Nanobody design against UPF0235 protein emb_1c0171

The target was UPF0235 protein emb_1c0171, from Actinomycetota.

Target sequence: MGVVFGVKVTPKARSNGCDGWSGAELAVRVTAAPDRGQANAAVCAVIADALGVPKSSVRVVRGHTSRHKLVEVDGVDEPDLERAFGPRPTPLL

Starting nanobody, numbered sequentially along the chain: QLQLVESGGGLVQAGGSMRLSCAASRNISDYLLGWHRQAPGKQRELVAKIIDDRLSYADSVKGRFTISRDNTKNTVYLQMNSLKVEDTAVYYCAAMHLRNFQNYWGQGTQVTVSS

Backbone model:
């Protein structure tokens, strides 16, 4: 069962990467243009790499055309997220 | 403020079926909805969840349980088939708002599966 969390995307950044939690959202930078397909693919790739999972395990489930996205990741749990990105400022239930 | 009220729990024999309902106090279209359960002496576990048209299940219930929702009735359901004694637990309806990520919980309904 996949873990779901919010992501705030900065497109056309100088480098790809994750910048930890900004409120309830994971801050993700991508070099890709704000083209919805390119940015979404880049976001999934950055997250998959940070978690050590296949890119196919990561998907955008809401916000395909927004900088505020909802992402689902299969094969990880909350401890895995915390290990990769730090503790969330707002506890999950 | 979202309120969630579960119903439909009770006693059932192993191999039987039961349907749980969760009535929400407002429109649920902007929420991730789910069912959790907690057996005696165990940690609460996510059993099933639904976001838009995407359904997910714990391996222990896959093929036996079905989550669904009716947005016009603000209600979430859990159809439980082929029940086993290990399905005995308090079942909680849960929701997460998709924009601010606030969580909401029902008070729970007891499901007891007897052999």
């Amino acid at each position: 069962m996949g873990v779901v969390f919010g992501v705030k995307v900065t497109p056309k950044a100088r480098s790809n990467g994750c910048d930890g939690w900004s409120g309830a959202e994971l801050a993700v930078r991508v070099t890709a243009a704000p083209d919805r397909g390119q940015a979404n693919a880049a976001v999934c790739a950055v997250i998959a790499d940070a978690l050590g999972v296949p890119k196919s395990s990561v998907r955008v489930v809401r916000g395909h055309t927004s900088r505020h996205k909802l992402v689902e990741v299969d094969g990880v749990d909350e401890p895995d997220l915390e290990r990769a990105f730090g503790p969330r400022p707002t506890p999950l239930l | 403020q979202l309120q969630l009220v579960e119903s439909g729990g009770g006693l059932v024999q192993a191999g039987g079926s039961m349907r749980l309902s969760c009535a929400a106090s407002r429109n649920i279209s902007d929420y991730l909805l789910g069912w959790h359960r907690q057996a005696p002496g165990k940690q609460r576990e996510l059993v099933a969840k639904i976001i838009d048209d995407r359904l997910s299940y714990a391996d222990s219930v896959k093929g036996r349980f079905t989550i669904s929702r009716d947005n016009t009735k603000n209600t979430v359901y859990l159809q439980m088939n082929s029940l086993k004694v290990e399905d005995t637990a308090v079942y909680y309806c849960a929701a997460m708002h998709l924009r601010n990520f606030q969580n909401y919980w029902g008070q729970g309904t007891q499901v007891t599966v007897s052999s």

Every structure and binding call here came from computation, not measurement.

Looked at Ser29Val + Leu32Val + Leu98Met + Arg99Asp in the nanobody today. Predicted call: enhanced binding. Met98 lay against target Arg62 and Leu70, as the leucine had. Binder position 29 lost its backbone hydrogen bond to Arg62 and Val32 only grazed target Val4, but binder Ile51 settled against Val4 and Phe101 reached target Lys69. Asp99 put a negative charge in place of a positive one near Arg62, which may have helped, though no edit was isolated. This candidate became the working design.

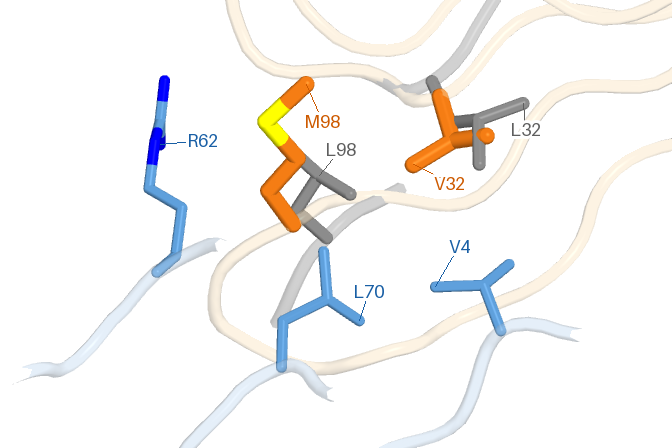
Leu98Met and Leu32Val, with old side chains in gray, new ones in orange, and target Val4, Arg62 and Leu70 in blue. Only one of the repeated predictions is pictured each time, with dashes for its possible hydrogen bonds; the text goes by what most predictions agree on, which may be fewer bonds.

What Lys49Asn produced, where the target was concerned, was essentially unaltered predicted binding. This CDR2 lysine had formed a salt bridge with target Glu72 and a hydrogen bond to the backbone of target Gly2. Asparagine gave up the bridge but kept the Gly2 bond and added another to the backbone of target Leu93, which perhaps compensated. The working design kept Lys49.

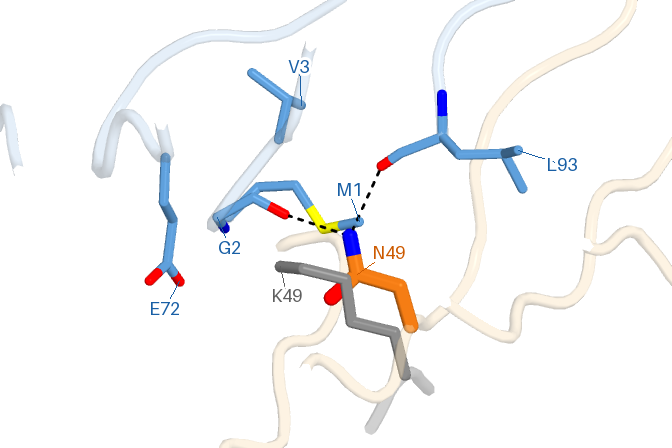
Lys49Asn beside target Gly2, Glu72 and Leu93.

In silico, Met96Trp raised affinity for the target. The methionine, in CDR3, had rested on target Val4. Tryptophan kept that contact and extended to target Phe5, Leu70 and Leu92, although binder Phe101 slipped off target Lys69 and Leu70. In this pose, the broad indole ring probably covered the hydrophobic patch more fully. Trp96 entered the working design.

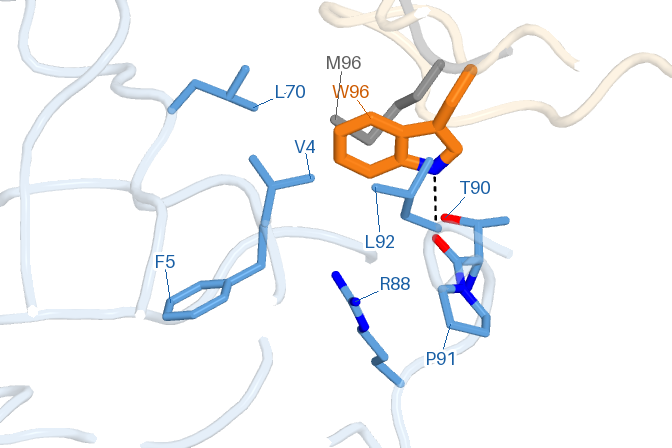
Met96Trp among target Val4, Phe5, Leu70 and Leu92.

Looked at Val29Trp + Lys49Tyr + Met98Trp + Phe101Met. Predicted call: greatly reduced binding. Tyr49 offered target Glu72 a hydrogen bond in place of a salt bridge and no longer bonded to the Gly2 backbone. Met101 kept target Glu25 but lost Gly6 and Ala24. Trp98 traded target Leu70 for Gly63, and Trp29 lacked the backbone bond to target Arg62 that the working design had regained. Any of these losses could have mattered, and the candidate was set aside.

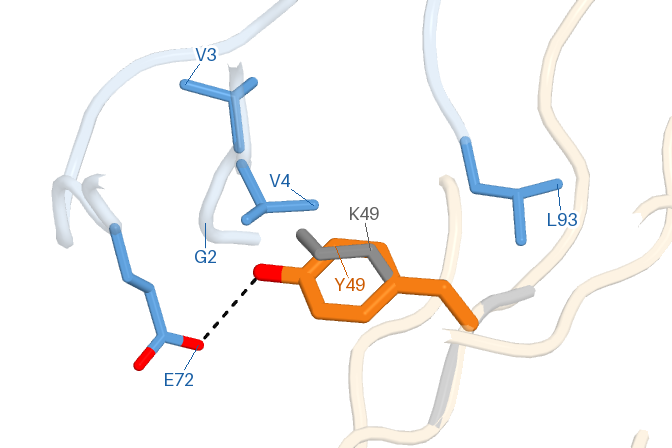
Lys49Tyr near target Gly2, Val4 and Glu72, with the old binder laid onto the new pose.

What Trp96Phe produced was far weaker predicted binding. The smaller ring held on to target Leu70 but let go of Val4, Phe5 and Leu92. Elsewhere, binder Val29 lost its backbone bond to target Arg62, and binder Lys49 drew away from target Met1. An aromatic ring alone was apparently not enough, and its particular fit seemed to matter. The working design kept Trp96.

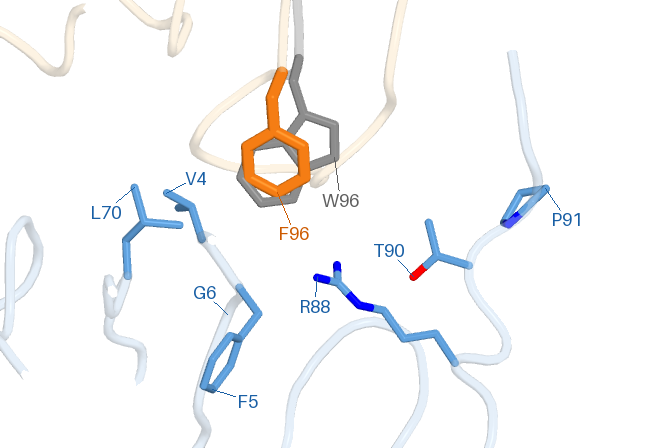
Trp96Phe with target Val4, Phe5 and Leu70.

In silico, Lys49Leu + Arg54Lys + Tyr57Phe + Phe101Ser lowered affinity sharply. No reliable pose emerged, so only the old contacts could be read. Leucine could not reproduce the polar bonds from binder Lys49 to target Gly2 and Glu72, and serine lacked the ring that had covered target Gly6, Ala24 and Glu25. Both were plausible causes, but neither was isolated. None of the edits was kept.

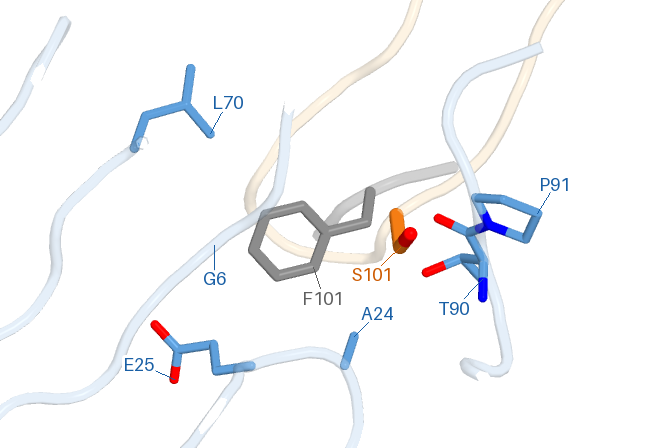
Phe101Ser near target Gly6, Ala24 and Glu25, with the variant laid onto the earlier design's pose.

Looked at Ile51Leu + Asp52Thr + Tyr57Met + Asn100His today. Predicted call: much reduced binding. In CDR2, neutral Thr52 lost the aspartate's salt bridge to target Arg62, and Leu51 stayed on target Val4 while shifting from Val61 to Met1. Binder Met57 and His100 made no lasting contact. Binder Asp99 picked up a bridge to Arg62, but Lys49 lost its own to target Glu72, suggesting a costly rearrangement along CDR2. The working design was unchanged.

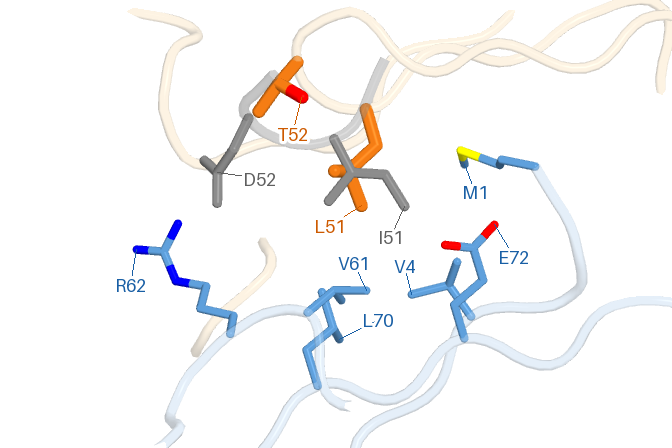
Ile51Leu and Asp52Thr with target Met1, Val4, Val61 and Arg62.

What Val32Phe + Lys49Ile + Arg54Met + Phe101Ser produced in the model was far weaker binding. The nanobody could not be placed with confidence. The edits removed both positive side chains that had paired with target Glu72, along with the ring that had lain on target Gly6, Ala24 and Glu25. Hydrophobic replacements would be poor partners for a carboxylate, though the blame could not be apportioned. The candidate was dropped.

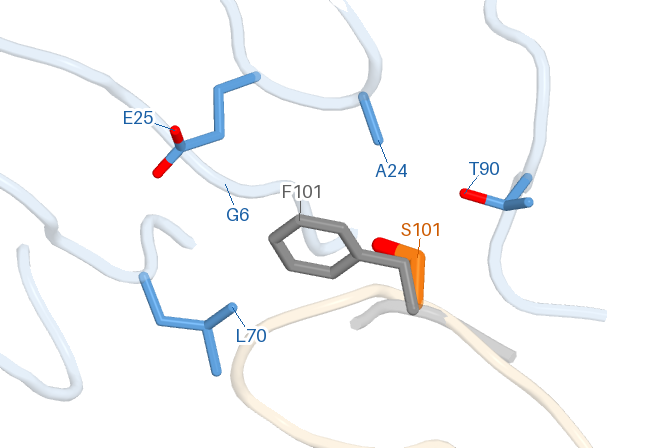
Phe101Ser, overlaid on the earlier design's pose, beside target Gly6, Ala24, Glu25 and Leu70.

In silico, Tyr57Met + Ala58Val + Trp96Leu + Asn103Ser raised affinity for the target. Leu96 left the tryptophan's patch and lay against target Leu93. The binder framework also engaged that C-terminal tail, with His36 bonding to the backbone of target Leu92 and Arg44 resting on Pro91. Binder Asp99 gained a salt bridge to target Arg62 as Asp52 lost one, while Met57, Val58 and Ser103 only brushed the target. The gain seemed to reflect a reorganized interface and could not be assigned to one edit. All four entered the working design.

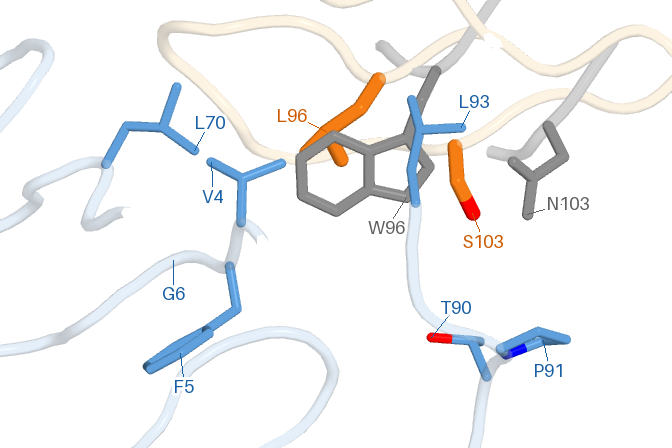
Trp96Leu and Asn103Ser with target Val4, Leu70, Thr90, Pro91 and Leu93.

Looked at Ser56Val + Val58Ile + Asp99Pro + Phe101Ile. Predicted call: greatly reduced binding. The pose was too uncertain to give new contacts. Proline removed the charge that had paired with target Arg62 and may have constrained CDR3. Isoleucine, though hydrophobic, may have been a poor substitute for the flat ring lying across target Gly6, Glu25, His68, Lys69 and Leu70. Nothing was carried forward.

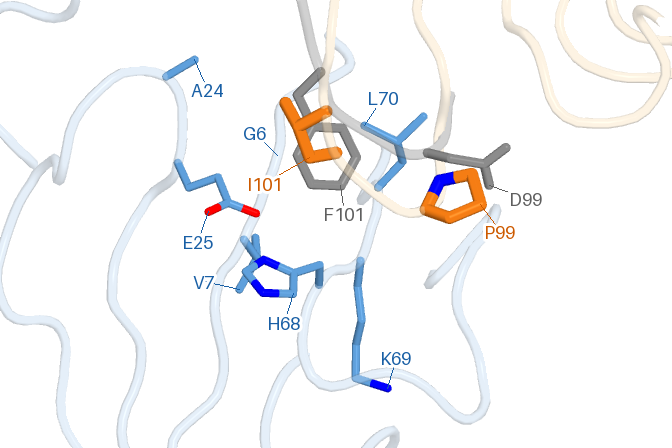
Phe101Ile and Asp99Pro with target Gly6, Glu25, His68, Lys69 and Leu70.

What Asp30Gly + Leu33Glu + Met57Leu + Phe101Arg produced was much weaker predicted binding. There was no dependable pose to inspect. Glycine removed the CDR1 salt bridge to target Arg62, and glutamate put a charge where leucine had skimmed target Leu93. Arginine brought a positive charge to the ring's site beside target Lys69 and Leu70, a likely mismatch. The working design stood.

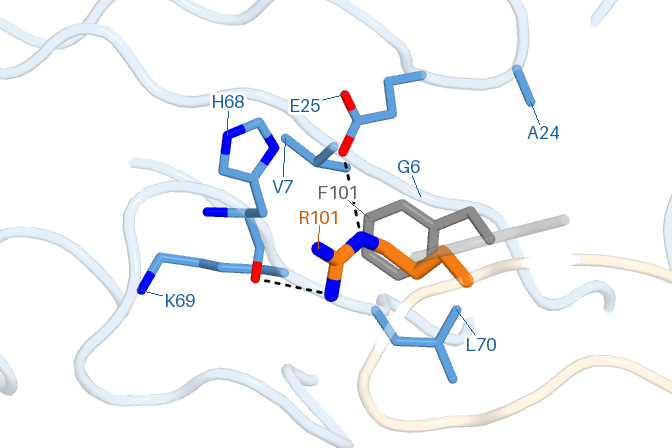
Phe101Arg beside target Gly6, Glu25, Lys69 and Leu70.

In silico, Val32Asn lowered affinity steeply. This CDR1 valine had sat against target Leu93, and changing it alone left the complex without a trustworthy pose. Asparagine is similar in size but polar, so the likely cost was an amide in nonpolar surroundings with no hydrogen-bonding partner. Val32 stayed.

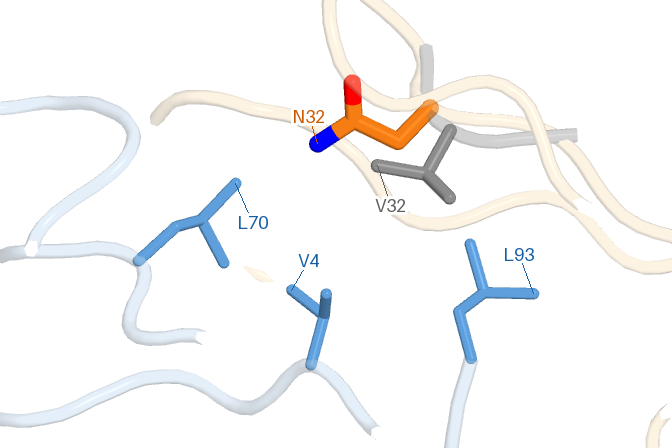
Val32Asn with target Val4, Leu70 and Leu93.

Looked at Asp30Pro + Val32Leu + Ile51Leu + Phe101Asp today. Predicted call: severely reduced binding. The model gave no convincing placement. Pro30 could not maintain the salt bridge to target Arg62, and Asp101 replaced a broad nonpolar ring with a small carboxylate that target Glu25 might repel. The milder leucine edits could not be judged in that company. The candidate was not kept.

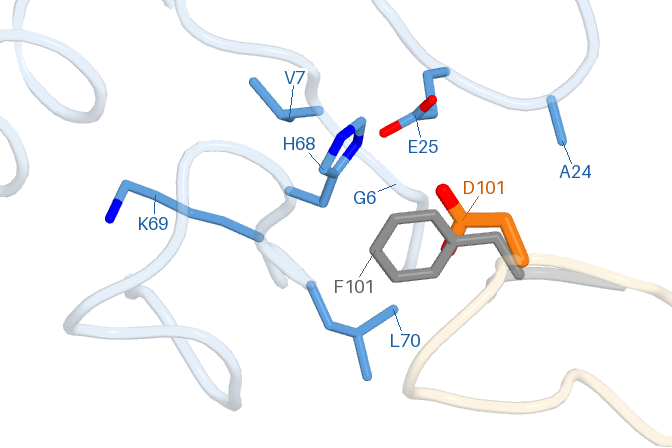
Phe101Asp near target Gly6, Glu25, His68 and Leu70, with the variant placed on the earlier design's pose.

What Asp30Glu + Ser56Val + Asp99Arg + Phe101Asn produced, where the target was concerned, was far weaker computed binding. Again the pose was unresolved. Arg99 reversed the charge of a residue that had paired with target Arg62, plausibly turning attraction into repulsion. Asn101 offered a small polar group where the ring had spanned the target's strands. The working design remained as it was.

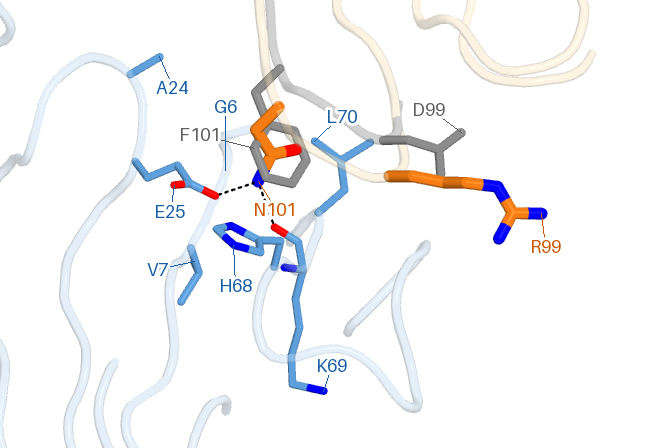
Phe101Asn and Asp99Arg with target Gly6, Glu25, His68, Lys69 and Leu70.

In silico, Val29Ile + Leu55Pro + Val58Ala + Leu96Phe lowered affinity for the target. Phe96 kept target Leu93 and added Val4 and Leu70, but binder Arg44 came off target Pro91 and binder Phe101 came off His68. The other edited residues had little or no contact. The ring may have nudged its neighbors away, or proline may have strained CDR2, but the contacts did not settle the cause. The edits were discarded.

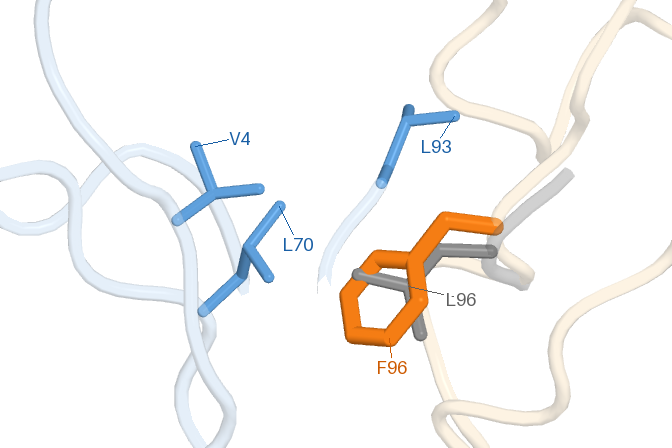
Leu96Phe among target Val4, Leu70 and Leu93.

What Lys49Ser produced was far weaker predicted binding. The short serine only grazed target Gly2 and Leu93, losing the lysine's hydrogen bond to the Gly2 backbone, its contact with Val4 and its salt bridge to Glu72. A new bond from binder Ser56 to Gly2 did not make up for this. Since asparagine had done without the bridge in an earlier working design, reaching the target backbone from position 49 may have mattered more than charge alone. Lys49 stayed.

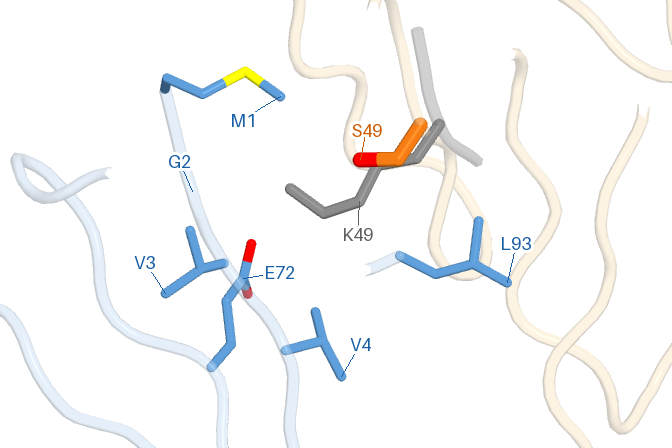
Lys49Ser beside target Gly2, Val4, Glu72 and Leu93.

In silico, Arg54Lys left affinity about the same. Lysine preserved this CDR2 position's salt bridge to target Glu72 and added one to Asp74, while remaining near the like charge of target Arg59. Binder His36 and Arg44 lost their hold on target Leu92 and Pro91, so gains and losses may have cancelled. The working design kept Arg54.

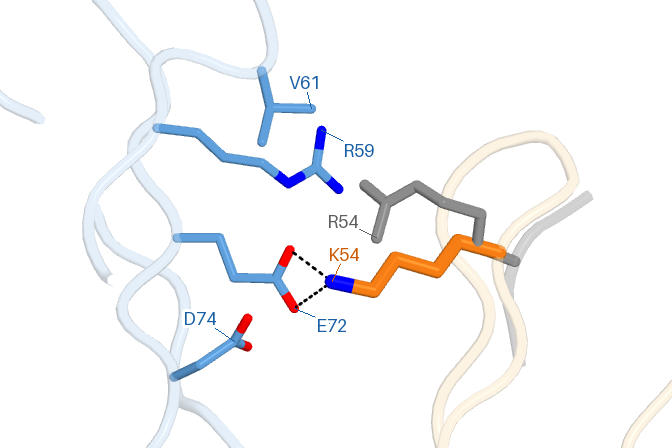
Arg54Lys with target Arg59, Val61, Glu72 and Asp74.

The best design overall differed from the start by Ser29Val + Leu32Val + Tyr57Met + Ala58Val + Met96Leu + Leu98Met + Arg99Asp + Asn103Ser. It was predicted to bind far better than the starting nanobody, with a confidently modelled interface.

Final sequence: QLQLVESGGGLVQAGGSMRLSCAASRNIVDYVLGWHRQAPGKQRELVAKIIDDRLSMVDSVKGRFTISRDNTKNTVYLQMNSLKVEDTAVYYCAALHMDNFQSYWGQGTQVTVSS

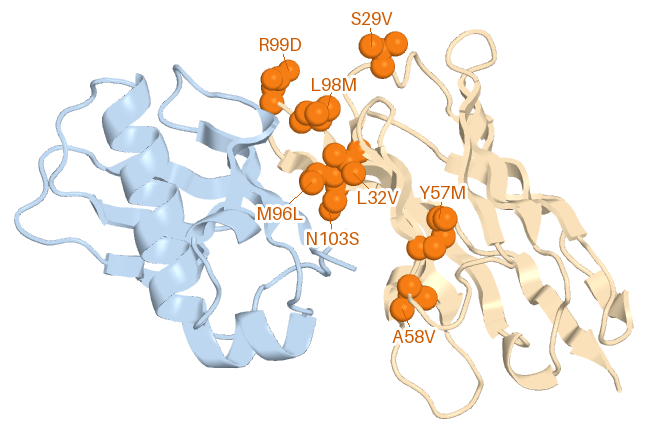
The whole final complex, with the target in pale blue, the binder in pale orange and side chains that differ from the start as orange spheres.

The predictions favored a binder that met the target's charges with opposite ones. Acidic side chains at binder positions 30 and 99 paired with target Arg62, and basic ones at 49 and 54 paired with target Glu72. Position 54 accepted arginine or lysine. Position 49 appeared to need a polar side chain able to bond to the backbone of target Gly2, as lysine and asparagine did and serine did not.

They also favored well-fitted nonpolar side chains: binder Val32 and Leu96 against target Leu93, Met98 against target Arg62 and Leu70, and Phe101 across target Gly6, Glu25 and His68 through Leu70. Framework residues His36, Arg44, Leu46 and Trp105 held the target's tail, while binder Leu46 and Ser56 met target Met1. Fit seemed to count for more than bulk at position 96, where tryptophan and leucine each appeared in improved candidates, with different contacts, and phenylalanine only in poorer ones.

The predictions argued against asparagine at 32, serine at 49, phenylalanine at 96 and, less directly, removing the acidic partners of target Arg62. They also favored leaving Phe101 in place: every candidate that replaced it fared far worse, although it was never edited alone.